# Binder mutations against a DUF6795 domain-containing protein

Target, a DUF6795 domain-containing protein: MRVFDRLVLFSEVHGTVLMDGEPVKGAELVQKVIWSENENEIPPQSCLTDASGAFWFPAIERRAGLHRLVPSQPVMLQRIVIRYQGVEYIGWRHGKTGWDANTELDGRPIKLVCELNREPGHEGTHYGICEAR

Starting binder and first reference: SREERIEDVERRVERKLELLLEFFGDRGELERVYEQAAEAVATGRVTPEMRGDPLFQFLFRFLQRLERELPPGDLMEALNRARRNFFRRYQ

Modelled complex:
Amino acid sequence: MRVFDRLVLFSEVHGTVLMDGEPVKGAELVQKVIWSENENEIPPQSCLTDASGAFWFPAIERRAGLHRLVPSQPVMLQRIVIRYQGVEYIGWRHGKTGWDANTELDGRPIKLVCELNREPGHEGTHYGICEAR
Amino acid sequence: SREERIEDVERRVERKLELLLEFFGDRGELERVYEQAAEAVATGRVTPEMRGDPLFQFLFRFLQRLERELPPGDLMEALNRARRNFFRRYQ
Repeated sequence: MRVFDRLVLFSEVHGTVLMDGEPVKGAELVQKVIWSENENEIPPQSCLTDASGAFWFPAIERRAGLHRLVPSQPVMLQRIVIRYQGVEYIGWRHGKTGWDANTELDGRPIKLVCELNREPGHEGTHYGICEAR
Repeated sequence: SREERIEDVERRVERKLELLLEFFGDRGELERVYEQAAEAVATGRVTPEMRGDPLFQFLFRFLQRLERELPPGDLMEALNRARRNFFRRYQ
């Protein structure tokens, strides 16, 4: 039985978008999570990279409620796409199975470097063009 | 009523499938994995390959929770209706 009243659906993310190693300003990042237990859609979040190519998303959390004691862990499907000059790139795709912050990278904060000219691939626990640093 | 509960579960499954399709975009893959997850709920058999697939994990967990709302036979009826109604638009 869980003793904490909170679920982290998508941990906090910091990152940088690059093209050929140079910062990209004005790239749009769209973050979306879907939760196996939630019947309602969680709205996507978006942001634009700044002059240094930097972006940030706060953690997405929900309350578990005491009447919803769950013996098995929920599954969250996480995605970040990057849109720049009419092109869409898959930055991050991951299936989170833990309640706690930062379980995506086994306890490390999510800090990403996303090179737009990179081929997407598997980075251990996630798929996309973003490398965890 | 029994029929109303089946219809309610069916509609909730269809809404979840709509969200997943938007997320992944491949109707054939979604249908294939949905059928695998529904069968796994009915039989309890999960392969290591299925266990490693995030789409399967999501669907299996979601469908498993619905077991708390319907007897097994009624659940399978709801899941079959959802499959037919949602995926027939391919054909």

All structures here are predicted, and all outcomes are computed from their interfaces rather than measured.

## Helices 1 and 4 against the target's strands

Q: In binder helix 1, F24 rests on target L77. Is F24S predicted to bind better than the reference?

A: No, they perform alike, and the reference stays. Serine makes no lasting target contact, suggesting that this ring is dispensable.

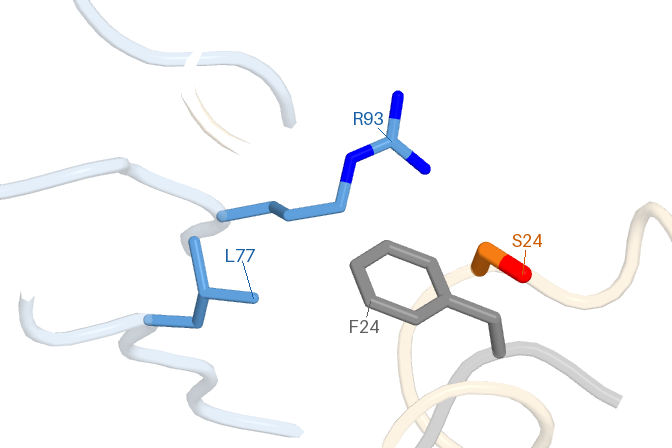
F24S near target L77 and R93, with the old side chain gray, the new one orange and target residues blue. Dashes in these pictures mark polar contacts in a single prediction; the text counts only contacts that most of the models share.

Q: Binder L19 grazes target E41, binder E22 sits near that same acid, and F58 in helix 4 covers target I34, W35, S36, V75 and L77. Does L19K+E22V+F58R reduce predicted affinity?

A: Yes, sharply, and no reliable complex emerges. Putting arginine's charge against a largely hydrophobic patch is a plausible cause, though the mutations are not tested separately.

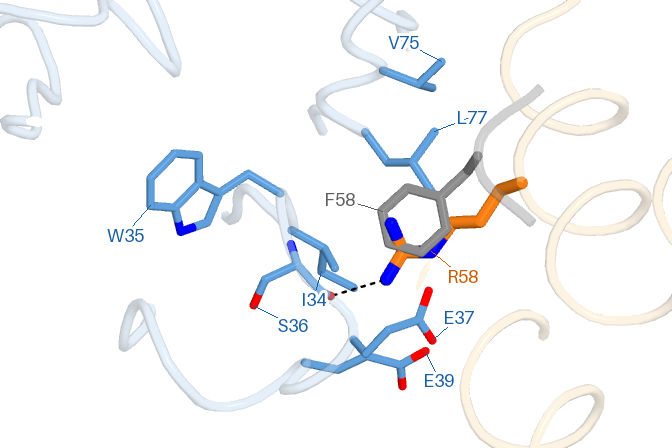
F58R with target I34, W35, S36, V75 and L77.

Q: Binder F23 lies across target strand residues K32, I34, L77, Q78 and R79. What happens to predicted binding with F23W?

A: It likely stays put, so the mutation is not kept. Tryptophan touches target K32, I34 and R79, apparently fitting without adding anything.

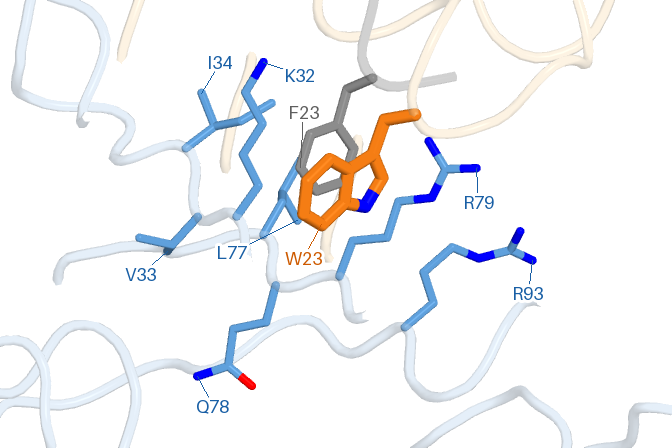
F23W with target K32, I34, L77, Q78 and R79.

## Helix 4 and the target's loops

Q: Binder R68 in helix 4 has no regular partner on the target. Is R68V expected to outperform the reference?

A: No, they perform alike. Valine finds no partner either, which probably explains the indifference.

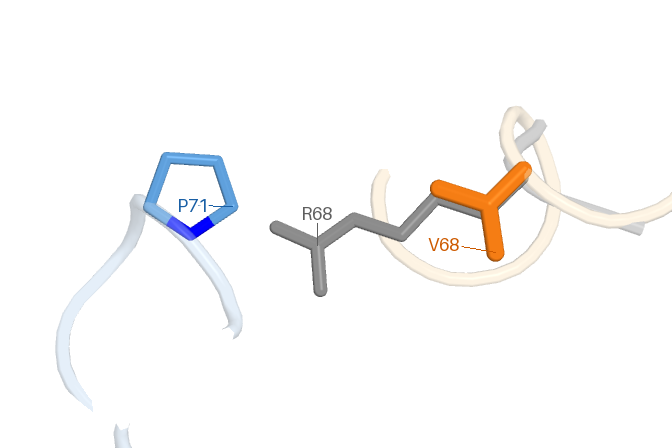
R68V with target P71.

Q: Binder R61 forms a salt bridge with target E37 and hydrogen bonds with target S72 and the Q73 backbone. Does R61Y reduce modelled affinity?

A: No, it leaves it about as is, and the reference keeps arginine. Tyrosine leans on target Q73 and V75, so packing may compensate for the lost polar bonds.

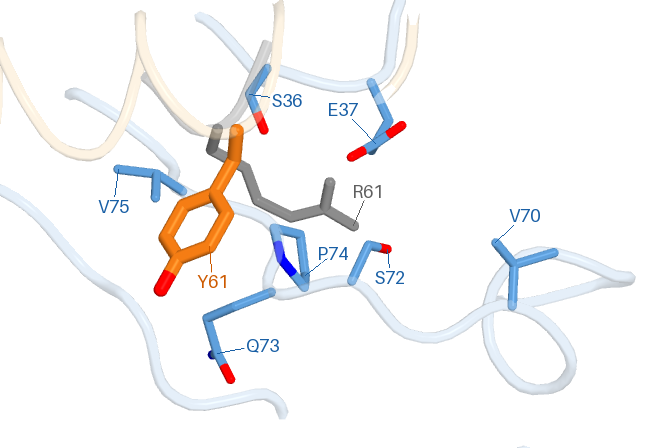
R61Y with target E37, S72, Q73 and V75.

## Helices 1 and 5

Q: Binder L20 touches target I34, binder E22 lies near target E41, and binder F24 meets target L77. What happens to computed binding with L20E+E22N+F24Y?

A: It likely drops steeply, and the binder cannot be placed with confidence. A carboxylate against hydrophobic target I34 could be costly, but the other mutations may contribute.

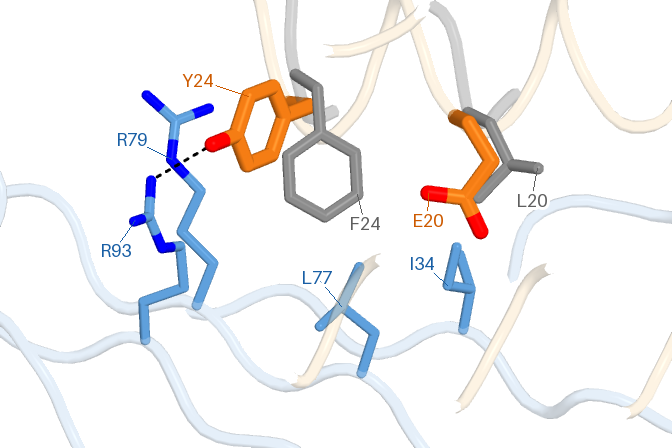
F24Y and L20E with target I34, L77, R79 and R93.

Q: Binder E77, in helix 5, makes no consistent target contact. Is E77Y predicted to outperform the reference?

A: No, they come out alike. Tyrosine also stays out of contact, presumably too distant to matter.

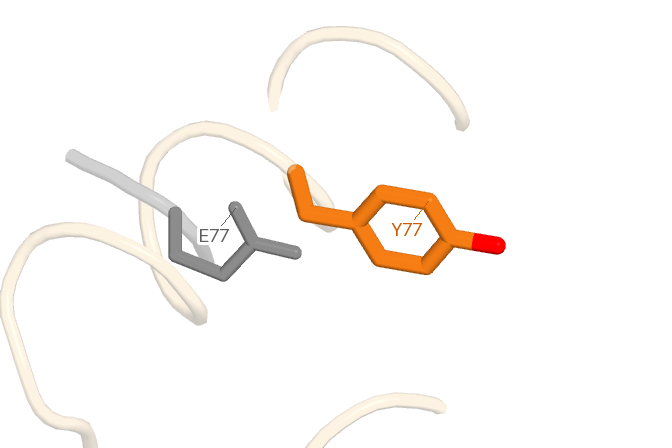
E77Y, with no target residue close enough to draw.

## The target's acidic loop and neighboring strands

Q: Binder R65 in helix 4 lies against target loop residue E37 and pairs with its charge. Does R65I reduce predicted affinity?

A: No, it raises it, and this mutant becomes the reference. Isoleucine keeps the packing on target E37 but gives up the salt bridge. Exposed salt bridges can be worth little, yet the contacts do not explain the gain.

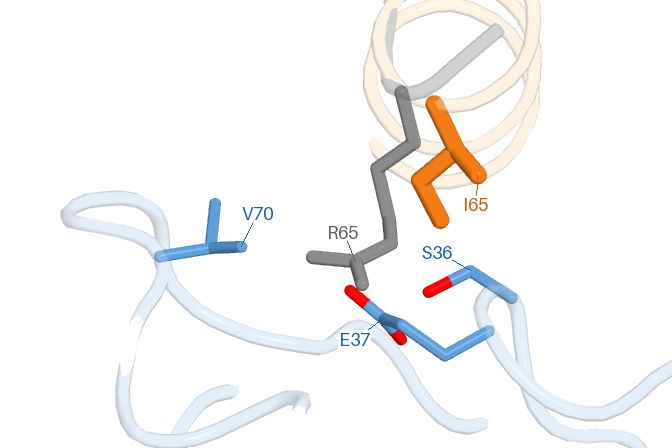
R65I with target S36, E37 and V70.

Q: Binder F24 now touches target L77 and R93, binder F58 covers the patch around target I34 and V75, and binder R68 brushes target V70. What happens to modelled binding with F24P+F58D+R68G?

A: It likely falls a long way, leaving no trustworthy binding arrangement. Aspartate may be poorly tolerated on that greasy patch, while proline and glycine can destabilize helices.

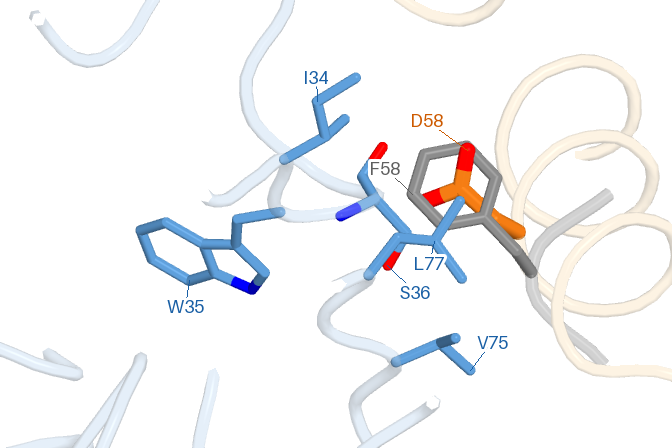
F58D with target I34, W35, S36, V75 and L77.

Q: Binder F23 spans target K32 to I34 and L77 to R79, binder F58 covers its usual patch, and binder I65 meets target E37. Is F23W+F58V+I65R predicted to outperform the reference?

A: Yes, by a wide margin, and it becomes the reference. Binder W23 contacts target I34, L77, Q78, R79 and R93, hydrogen bonding to the Q78 backbone. Binder V58 retains target S36, V75 and L77, while binder R65 regains its salt bridge with target E37 and bonds to the S36 backbone.

Elsewhere, binder K16 gains a bond to the target E39 backbone, and binder E22 pairs with target K32 while approaching target E41. Binder R15 loses its salt bridge to that acid.

Earlier, F23W alone was neutral and isoleucine beat arginine at binder position 65. Perhaps the smaller valine lets both helices settle differently, but no single mutation can take the credit.

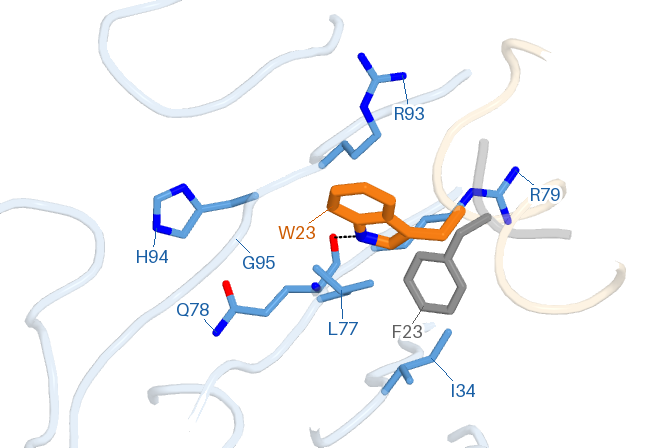
F23W with target I34, L77, Q78, R79 and R93.

## Helix 1 beside target K32, R79 and R93

Q: Binder E22 packs and forms a salt bridge with target K32, sits near target E41, and bonds through its backbone to target R79. Does E22D reduce computed affinity?

A: Yes, it reduces it. Aspartate keeps the salt bridge and backbone bond and avoids the nearby acid, but no longer packs against target K32. Glutamate's extra methylene seems to matter.

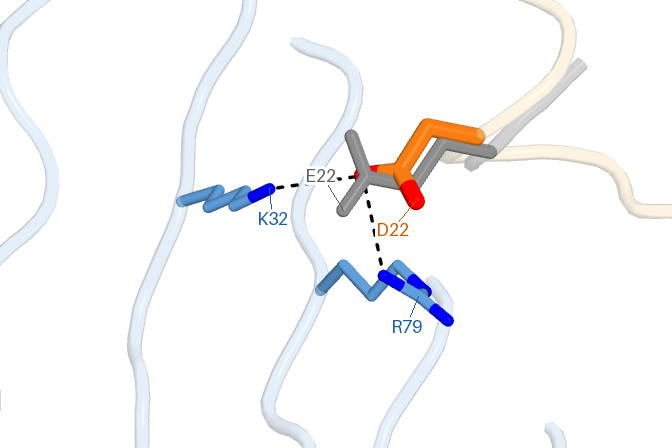
E22D with target K32 and R79.

Q: Binder F24 now engages target R93 only through its own backbone. What happens to predicted binding with F24S this time?

A: It likely goes up, and this mutant becomes the reference. Serine keeps the same hydrogen bond, so that contact does not explain the gain. Removing an idle ring may help neighbors settle in this rearranged interface, a benefit not seen in the starting binder.

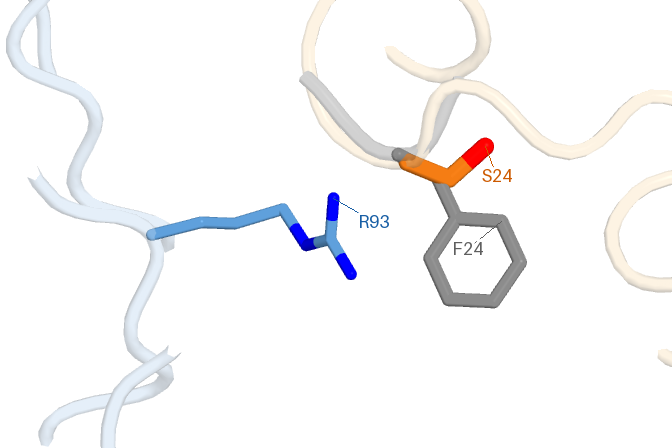
F24S with target R93.

## Contacts across both helices

Q: Binder E22 now forms salt bridges with target K32 and R79, binder W23 lies on target L77, Q78 and R93, and binder F62 in helix 4 touches target E39. Is E22D+W23Q+F62H expected to outperform the reference?

A: No, it underperforms badly. Aspartate loses the target R79 salt bridge and K32 packing, and histidine holds no stable contact. Glutamine bonds to the backbones of target K32 and L77 and touches I34, L77 and R79. Binder R12 and K16 also lose their bonds to the target's acidic loop. The new hydrogen bonds apparently cannot repay these combined losses.

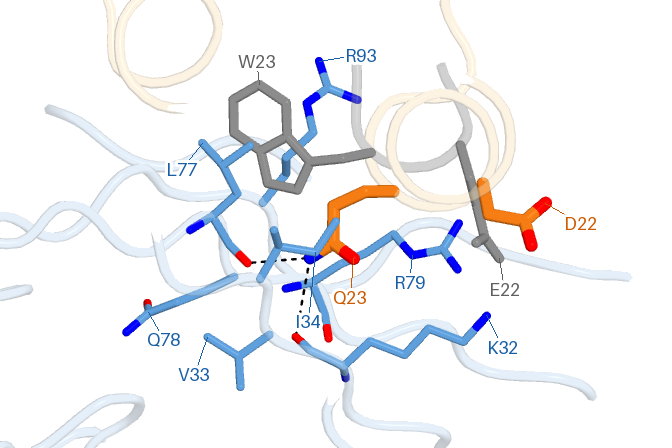
W23Q and E22D with target K32, I34, L77, R79 and R93.

Q: Binder L19 rests on target E41, binder E22 pairs with target K32 and R79, and binder R61 bonds to target S36, E37 and Q73. Does L19V+E22R+R61D reduce predicted affinity?

A: Yes, severely, with no dependable model of the complex. Repulsion is a likely reason, since both charge reversals face like charges on the target, though neither is tested alone.

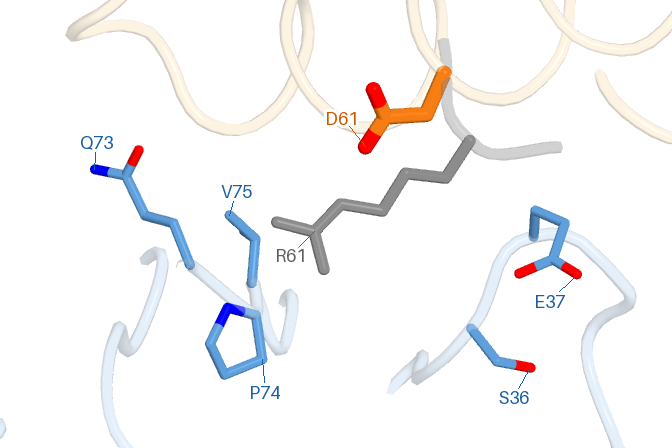
R61D with target S36, E37 and Q73.

Q: Binder E22 still bridges target K32 and R79. What happens to modelled binding with E22Y?

A: It likely goes down. Tyrosine packs against both residues and hydrogen bonds to target R79, but forms no salt bridges. This basic pair appears to prefer an acid with enough reach.

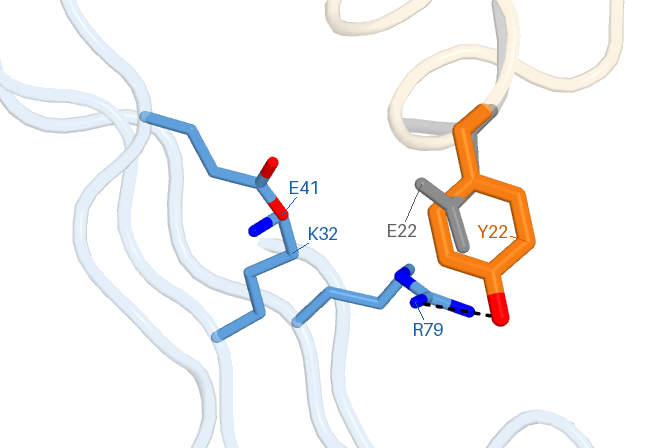
E22Y with target K32, E41 and R79.

Q: Binder E22 holds that basic pair, binder W23 bonds to the target Q78 backbone, and binder R65 engages target S36 and E37. Is E22W+W23F+R65I predicted to outperform the reference?

A: No, it falls far short. All three replacements pack against the target, but the side-chain salt bridges and hydrogen bonds vanish, as does binder K16's bond to target E39. Packing alone seems insufficient here, although R65I helped an earlier reference.

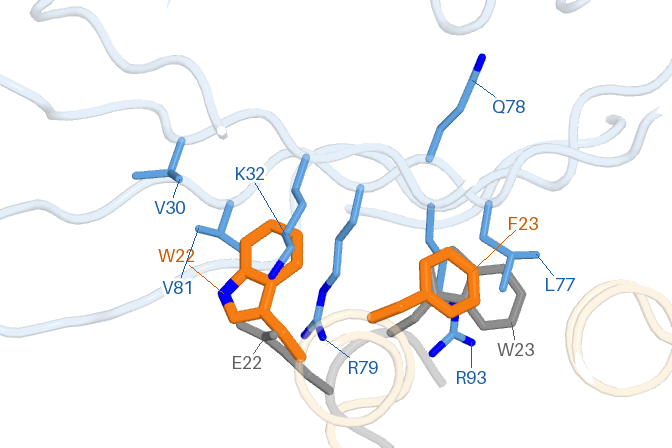
W23F and E22W with target K32, L77, Q78, R79 and R93.

## The whole interface

The best design carries F23W+F24S+F58V and is predicted to bind far better than the start, with a confidently modelled interface.

Final binder: SREERIEDVERRVERKLELLLEWSGDRGELERVYEQAAEAVATGRVTPEMRGDPLFQVLFRFLQRLERELPPGDLMEALNRARRNFFRRYQ

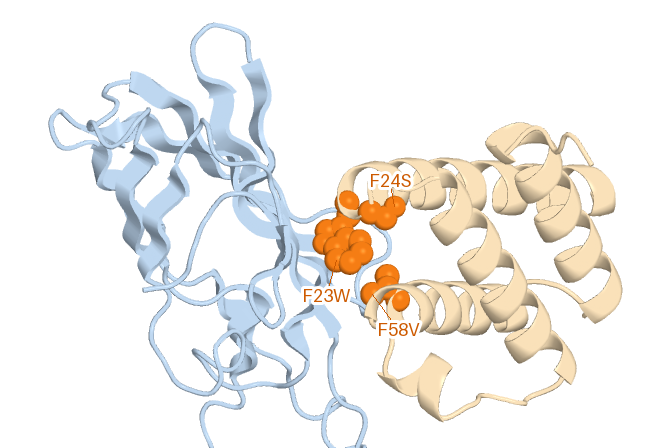
The final complex, target pale blue and binder pale orange, with side chains that differ from the start as orange spheres.

In binder helix 1, the predictions favor glutamate at 22 for target K32 and R79, over shorter aspartate or uncharged tyrosine. They favor tryptophan at 23 together with valine at 58 in helix 4, covering the target strands around V75 and L77. In that setting, serine suits binder position 24, where the backbone makes the contact.

Along the target's acidic loop, the favored binder keeps basic R12, K16, R61 and R65. Charge is not always required there, since earlier references tolerate tyrosine at 61 and prefer isoleucine at 65. Single mutations at binder positions 68 and 77 change little.

The predictions disfavor combinations that put charge at hydrophobic binder positions 20 or 58, reverse the charges at 22 and 61, or replace E22 and W23 together.